Substitutions in a minibinder against a Pelagicoccus DUF4174 protein

Our target was a DUF4174 domain-containing protein from an unclassified Pelagicoccus, possibly just one domain of it.

Target sequence: MIHLIFALLSMIFHWQSFGSGSAAGSLESAQWKHRVLAYVVASDTQRDEIERTLESENAELVDRDLLLVNLGEIELETRHSLEMGPEEKKLWREFWDLGLSESRFILIGKDGGTKATQRDNLELEPFFNLIDLMPMRRAELRARDDSSQLK

Starting binder: MEKLKEELREFLKENPGAKGGPELSNDPQEMRDMDKFVEFMEERGLGKPEDYEEAQDIIKELKEEERRKQ

Every structure and binding change here came from a prediction model's assessment of each mutant's interface, and none was measured.

We began with G21S/K36R/Q56W, and the modelled interface improved greatly. Gly21 had made no steady contact, whereas serine's hydroxyl offered a hydrogen bond to the target's Asp111. Gln56 had rested against target Trp32, and the broader tryptophan covered both Trp32 and Asp111. Position 36 stayed out of contact. The pose shifted, and the binder's Pro22 gained a backbone hydrogen bond with target Met136. Ser21 and Trp56 were the plausible contributors, though neither was tested alone. This mutant became the working design.

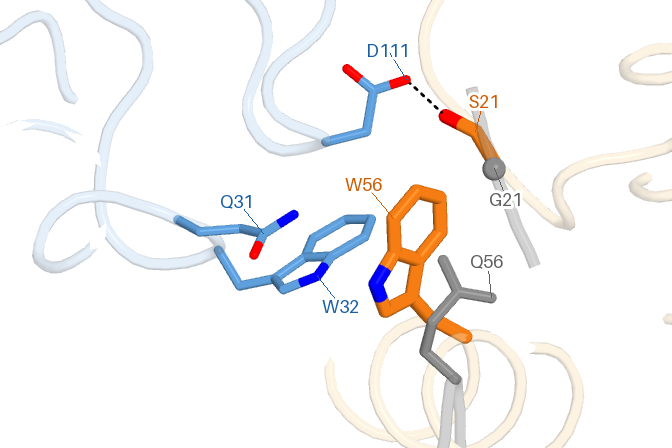
Q56W and G21S near target Gln31, Trp32 and Asp111, with old side chains gray, new ones orange and target residues blue. Throughout, dashed lines are the polar contacts of just the one model drawn; a bond that most other predictions lack is treated as absent in the text.

With E42N, the predicted effect was strongly negative. Glu42, in the binder's second helix, had only grazed the target's Arg142. The shorter, neutral asparagine hydrogen-bonded to the backbone of target Leu133 and lay against Pro135, but in a different pose. Those new contacts apparently did not make up for the old arrangement.

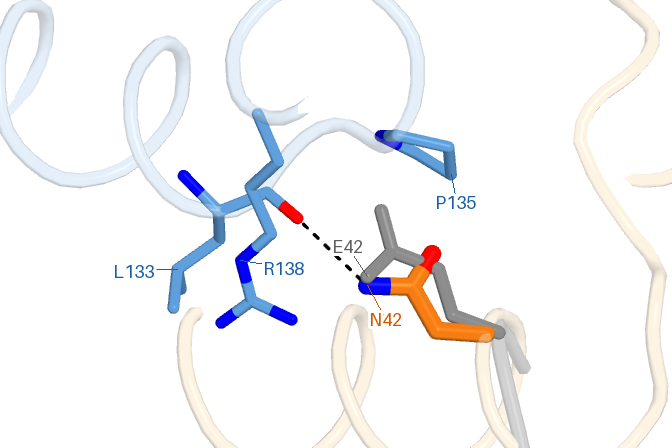
E42N near target Leu133, Pro135 and Arg138, with the old binder laid onto the new pose.

D35E, in the same helix, made the binder much less likely to bind, by the model. Asp35 had no steady contact in the working design, yet lengthening it by a methylene left no reliable pose. The contacts did not explain this.

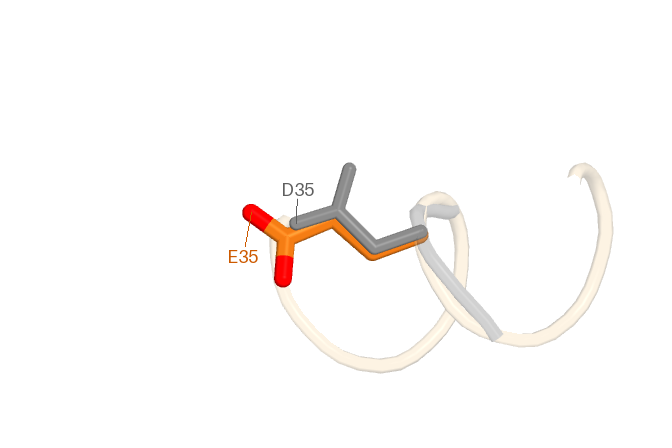
D35E, overlaid on the earlier pose, with no target residue close enough to draw.

Next came E53K, which left the modelled interface about level. Glutamate and lysine both leaned on the target's Trp32 from the third helix, suggesting that their aliphatic stems mattered more than their charges. Binder Leu24 lost touch with target Leu130, and we kept Glu53.

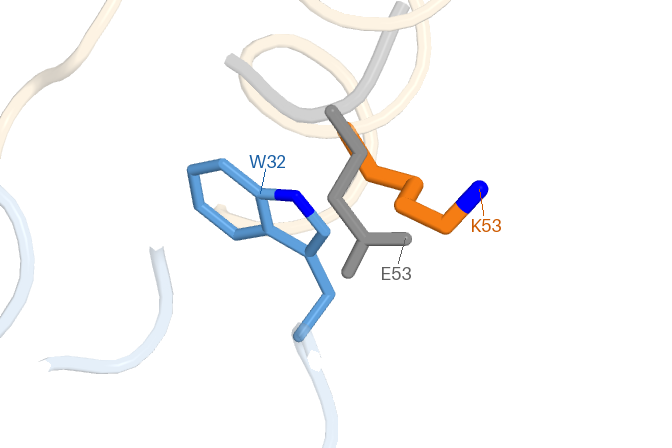
E53K beside target Trp32.

The predicted effect of L24Q was neutral. Leu24, in the binder's loop, had contacted the target's Leu130, Leu133 and Met134, with its backbone hydrogen-bonded to Lys115. Glutamine kept only Met134, while binder Glu23 and Asn26 picked up hydrogen bonds to Lys115. Leucine stayed, although its hydrophobic packing seemed dispensable.

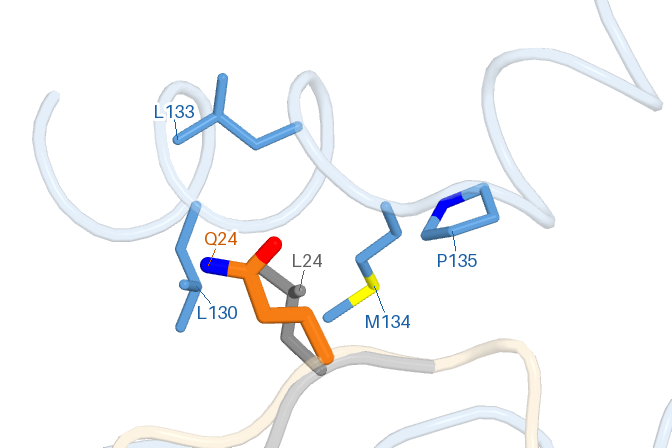
L24Q near target Leu130, Leu133, Met134 and Pro135.

Under P49T/K60H/E64Q, the modelled interface deteriorated sharply. Pro49, in the third helix, had nestled against the target's Met136, Ala139, Glu140 and Ala143, while Lys60 and Glu64 had no steady partners. The mutant could not be placed with confidence. Trading a compact, nonpolar ring for threonine was the likeliest cause, though it was not isolated.

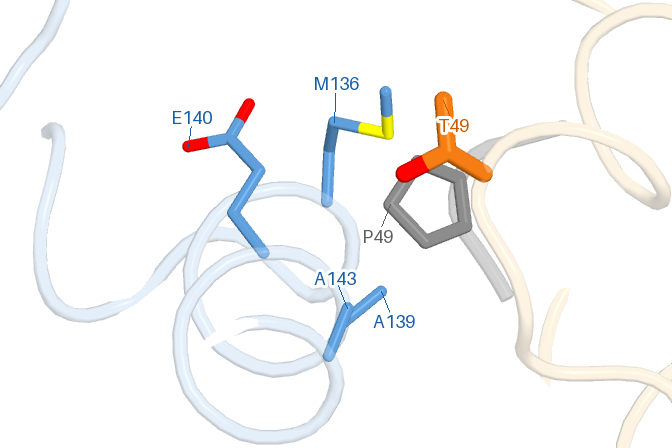
P49T, overlaid on the earlier pose, near target Met136, Ala139, Glu140 and Ala143.

E23Y/M34L/E64H was predicted to impair binding severely. The loop's Glu23 had formed a salt bridge with target Arg35 and a hydrogen bond to the backbone of Lys110, and a bulky, neutral tyrosine could not supply that charge pairing. Binder Met34 had lain on target Pro135, and Glu64 was out of contact. With no dependable pose, I could only suspect position 23.

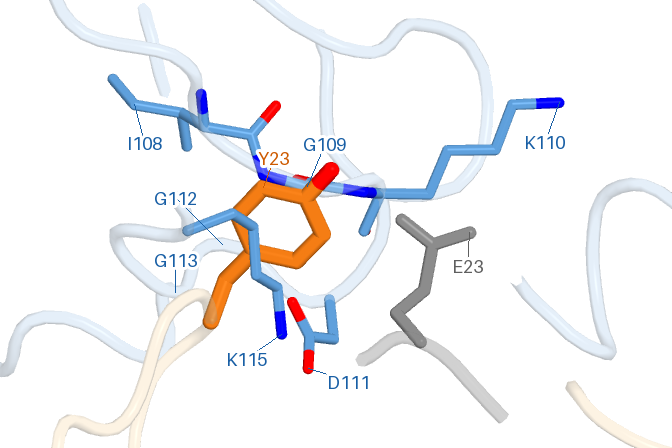
E23Y, overlaid on the earlier pose, beside target residues Ile108 through Gly113 and Lys115.

For V38A/E42L/P49N, the predicted effect was heavily negative. Val38 had sat against the target's Pro135, Glu42 had brushed Arg142, and Pro49 had covered the helix around Ala139. No trustworthy pose emerged. Shrinking the valine and making position 49 polar may both have cost nonpolar packing, but the substitutions could not be separated.

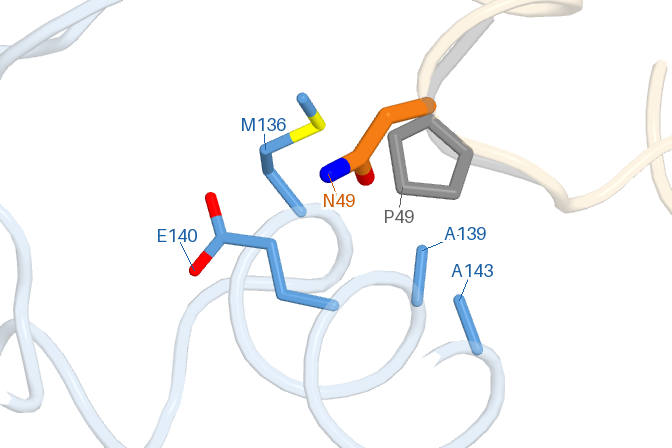
P49N, overlaid on the earlier pose, near target Met136, Ala139, Glu140 and Ala143.

With L24S, the modelled interface improved. Serine gave up leucine's hydrophobic packing and only skimmed the target's Lys115, Leu130 and Met134. The backbone hydrogen bond to Lys115 passed to binder Glu23, and Ser25 settled against that lysine. Glutamine had also produced the Glu23 bond, without benefit, so perhaps serine's small size let the loop sit more comfortably. This became the working design.

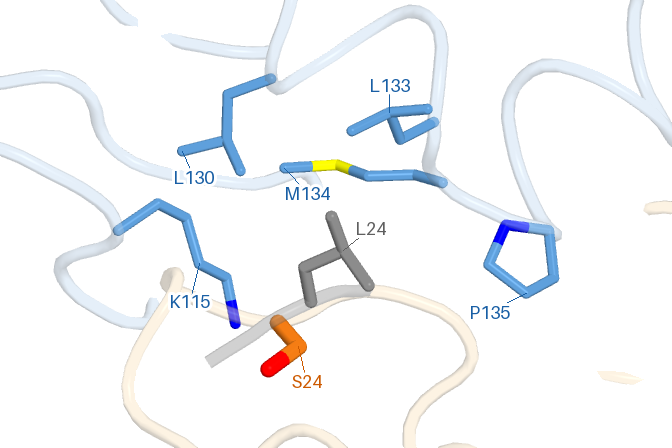
L24S near target Lys115, Leu130, Leu133, Met134 and Pro135.

A18F/S25P/N26Q, all in that loop, was far less likely to bind, by the model. Position 18 made no steady contact before or after. Proline still met target Lys115 as Ser25 had, while Gln26 kept only asparagine's faint contact with Leu130. The pose shifted, and although binder Glu42 gained a salt bridge with target Arg142, the backbone of Gly47 lost its hydrogen bond to that arginine.

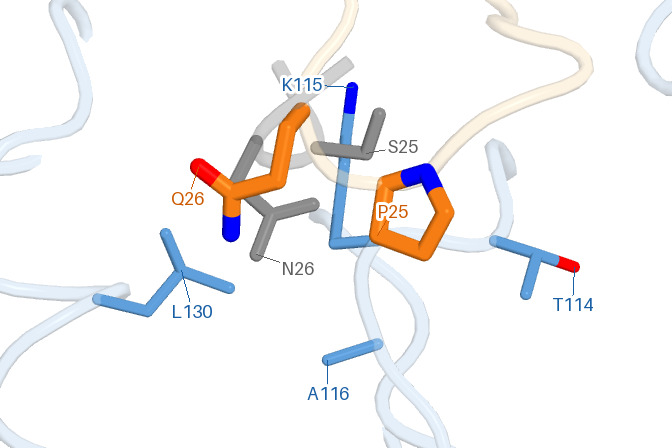
S25P and N26Q near target Thr114, Lys115, Ala116 and Leu130.

The modelled interface deteriorated badly with K5R/S21G/W56N. Position 5, in the first helix, stayed out of contact. Glycine lost Ser21's hydrogen bond to target Asp111, and asparagine reached only Trp32 where Trp56 had also covered Asp111. The pose shifted, and the backbone bonds from binder Pro22 to Met136 and Glu23 to Lys115 disappeared. This supported the value of Ser21 and Trp56 as a pair, without ranking them.

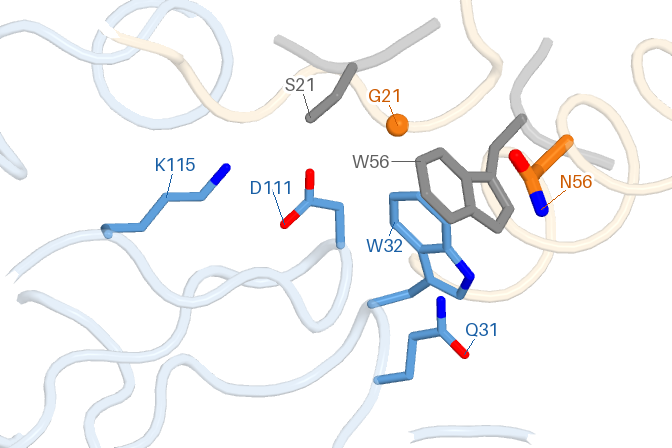
W56N and S21G near target Gln31, Trp32, Asp111 and Lys115.

K19S/M34I/W56E had a strongly negative predicted effect. Lys19 had been near the target's like-charged Lys115, Met34 on Pro135, and Trp56 across Trp32 and Asp111. The model found no convincing pose. Glutamate at 56 would remove the aromatic surface and bring a negative charge toward Asp111, a plausible but unproven cause.

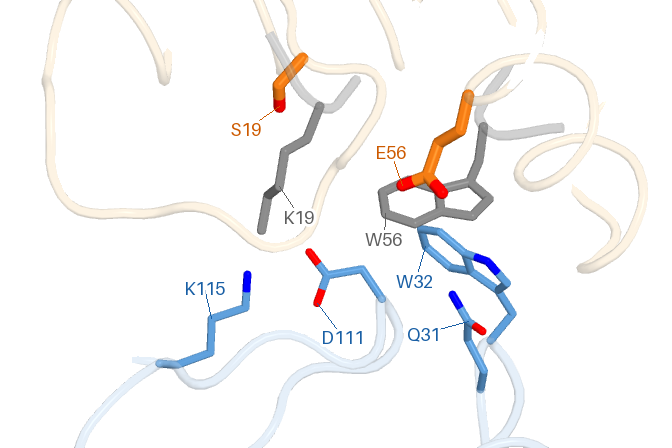
W56E and K19S near target Gln31, Trp32, Asp111 and Lys115.

K19R/P22R/Y52I was predicted to impair binding greatly. Pro22 had fitted against target Trp32 and Met136, hydrogen-bonding to the latter's backbone, while Tyr52 had just brushed Met136 and Ala139. Arginine at 19 kept the positive charge that had been near Lys115. The mutant's placement was uncertain, possibly because a long, charged arginine could not replace proline's snug, rigid ring.

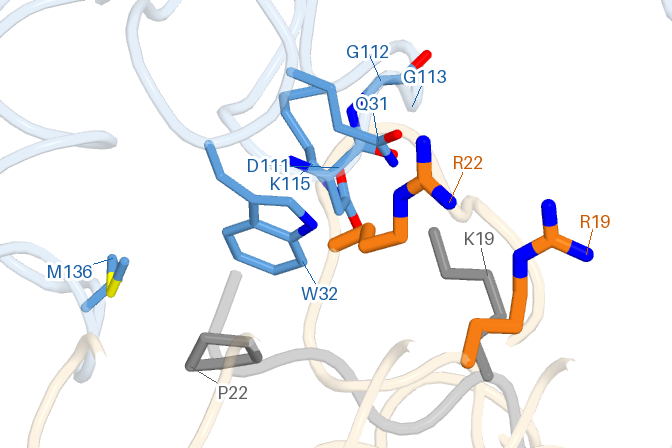
P22R and K19R, overlaid on the earlier pose, near target Trp32, Asp111, Lys115 and Met136.

Then came S25P alone, and the modelled interface deteriorated steeply. Serine's packing against target Lys115 dwindled to a graze, and binder Gly47 again lost its hydrogen bond to Arg142. Proline restricts the backbone and lacks an amide hydrogen, so it may have distorted the loop. It could by itself have accounted for the A18F/S25P/N26Q result.

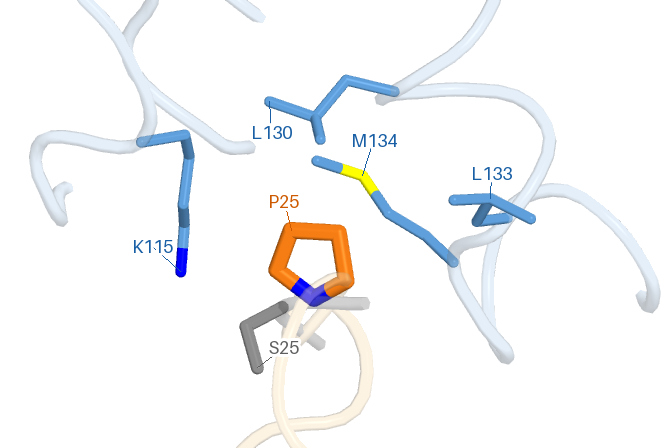
S25P near target Lys115, Leu130, Leu133 and Met134, with the old binder laid onto the new pose.

E53K, now on the Ser24 background, had essentially no predicted effect. Lysine lay against target Trp32 just as glutamate had, so this contact again appeared indifferent to charge. Glu53 remained.

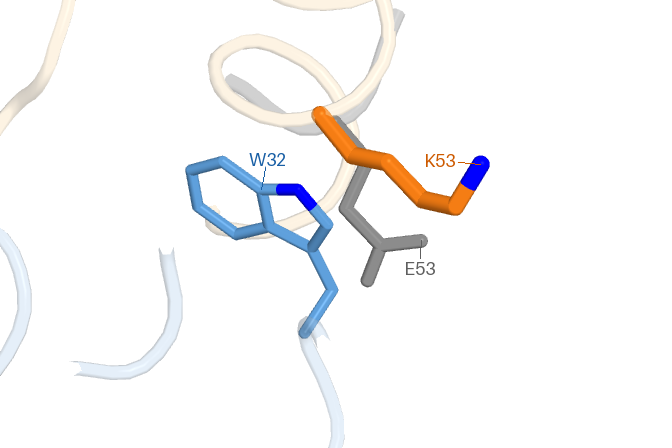
E53K next to target Trp32.

M31Q left the binder about as likely to bind, by the model. Neither methionine nor the more polar glutamine made steady contact from this spot in the second helix, which probably explained the tolerance. We kept Met31.

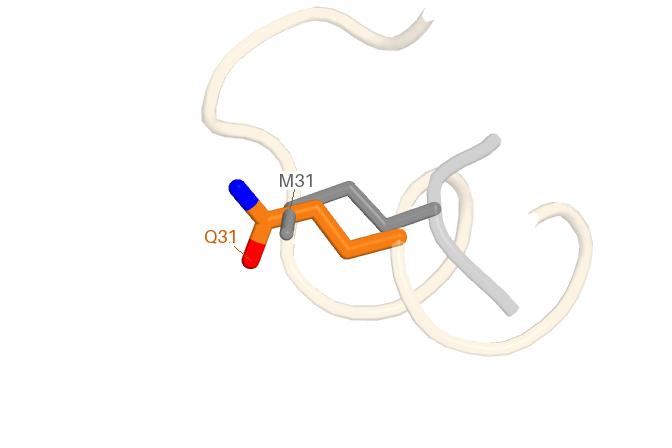
M31Q, with no target residue near enough to draw.

For E23P/S25G/Y52W, the predicted effect was severely negative. Proline removed both the carboxylate that had paired with target Arg35 and the amide hydrogen available for backbone bonding near Lys115. Glycine dropped the side chain that had met Lys115, and tryptophan added bulk where Tyr52 had skimmed Met136 and Ala139. No credible pose resulted, and losing Glu23 was the leading suspect.

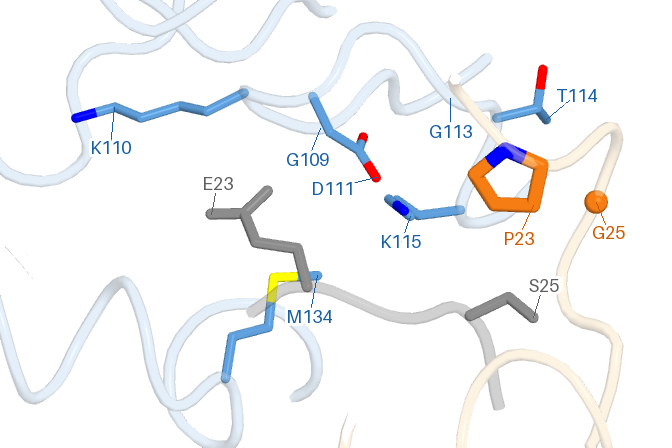
E23P and S25G, overlaid on the earlier pose, near target Lys110, Asp111, Lys115 and Met134.

S24K/S25T/M34L was predicted to impair binding substantially. The binder took a different pose, in which Lys24 and Thr25 only grazed target Thr114, leaving the serines' contacts with Lys115 behind. Leu34 kept methionine's contact with Pro135 and added Asp111. Repulsion between Lys24 and target Lys115 may have contributed, as may the added bulk in the loop.

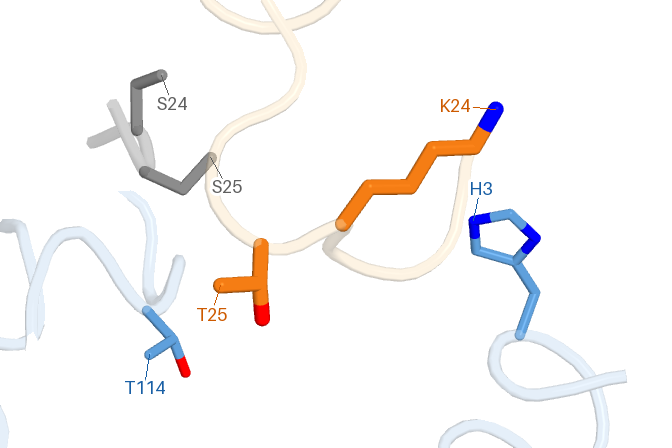
S25T and S24K near target His3 and Thr114, with the old binder laid onto the new pose.

With K19R/E23D/E53D, the modelled interface deteriorated considerably. Asp23 preserved glutamate's salt bridge to target Arg35 and its hydrogen bonds to Lys110 and Lys115, Asp53 still met Trp32, and Arg19 had no steady partner. But the pose shifted, separating binder Ser25 from Lys115, Gly47 from Arg142, and Pro49 from Met136. The shorter acid at 23 may have tugged the binder out of position, though it was never tested alone.

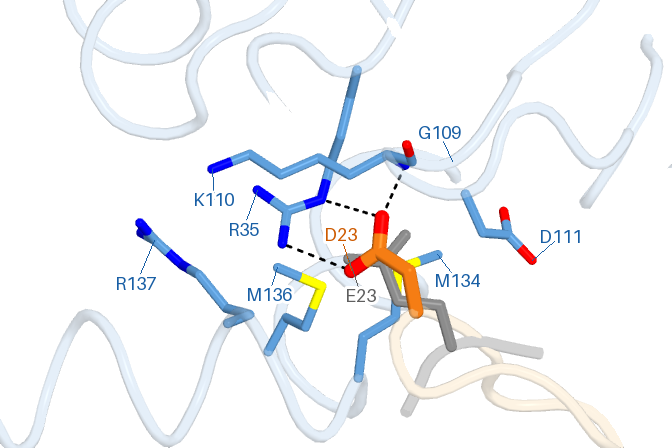
E23D near target Arg35, Gly109, Lys110, Asp111, Met134, Met136 and Arg137.

The best design overall therefore carried G21S/L24S/K36R/Q56W. It had a confidently modelled interface and was far more likely to bind than the start, by the model.

Final binder: MEKLKEELREFLKENPGAKGSPESSNDPQEMRDMDRFVEFMEERGLGKPEDYEEAWDIIKELKEEERRKQ

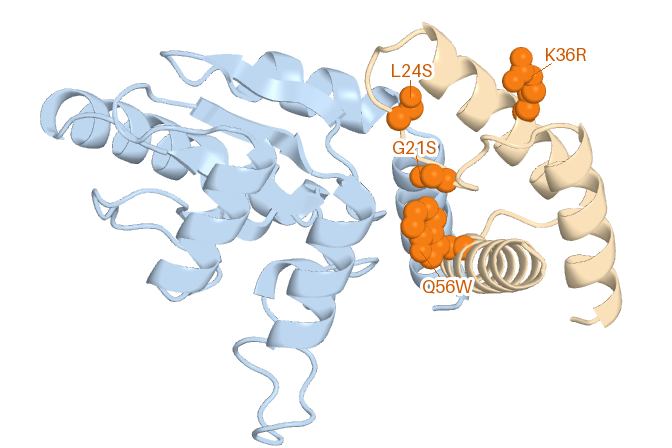
The final complex, with the target pale blue, the binder pale orange and side chains that differ from the start as orange spheres.

So what did this target want? The predictions favored a binder loop with a small hydrogen-bonding side chain at 21 for the target's Asp111, proline at 22 against Trp32 and Met136, and glutamate at 23 reaching Arg35 and the Lys110 backbone. Serine at 24 was preferred to leucine or glutamine, and serine suited position 25 beside Lys115.

From the binder's helices, they favored a large aromatic at 56 across target Trp32 and Asp111, a compact proline at 49 against the helix around Ala139, and nonpolar Met34 and Val38 on Pro135. The backbone bond from Gly47 to target Arg142 also accompanied the best pose. Binder position 53 accepted either charge, and position 31 tolerated glutamine.

The clearest substitutions to avoid were S25P, E42N and D35E, each predicted to be very damaging alone. Replacing Ser21, Pro22, Glu23, Pro49 or Trp56 also went with much poorer predictions, but always alongside other substitutions, so their individual importance remained an inference.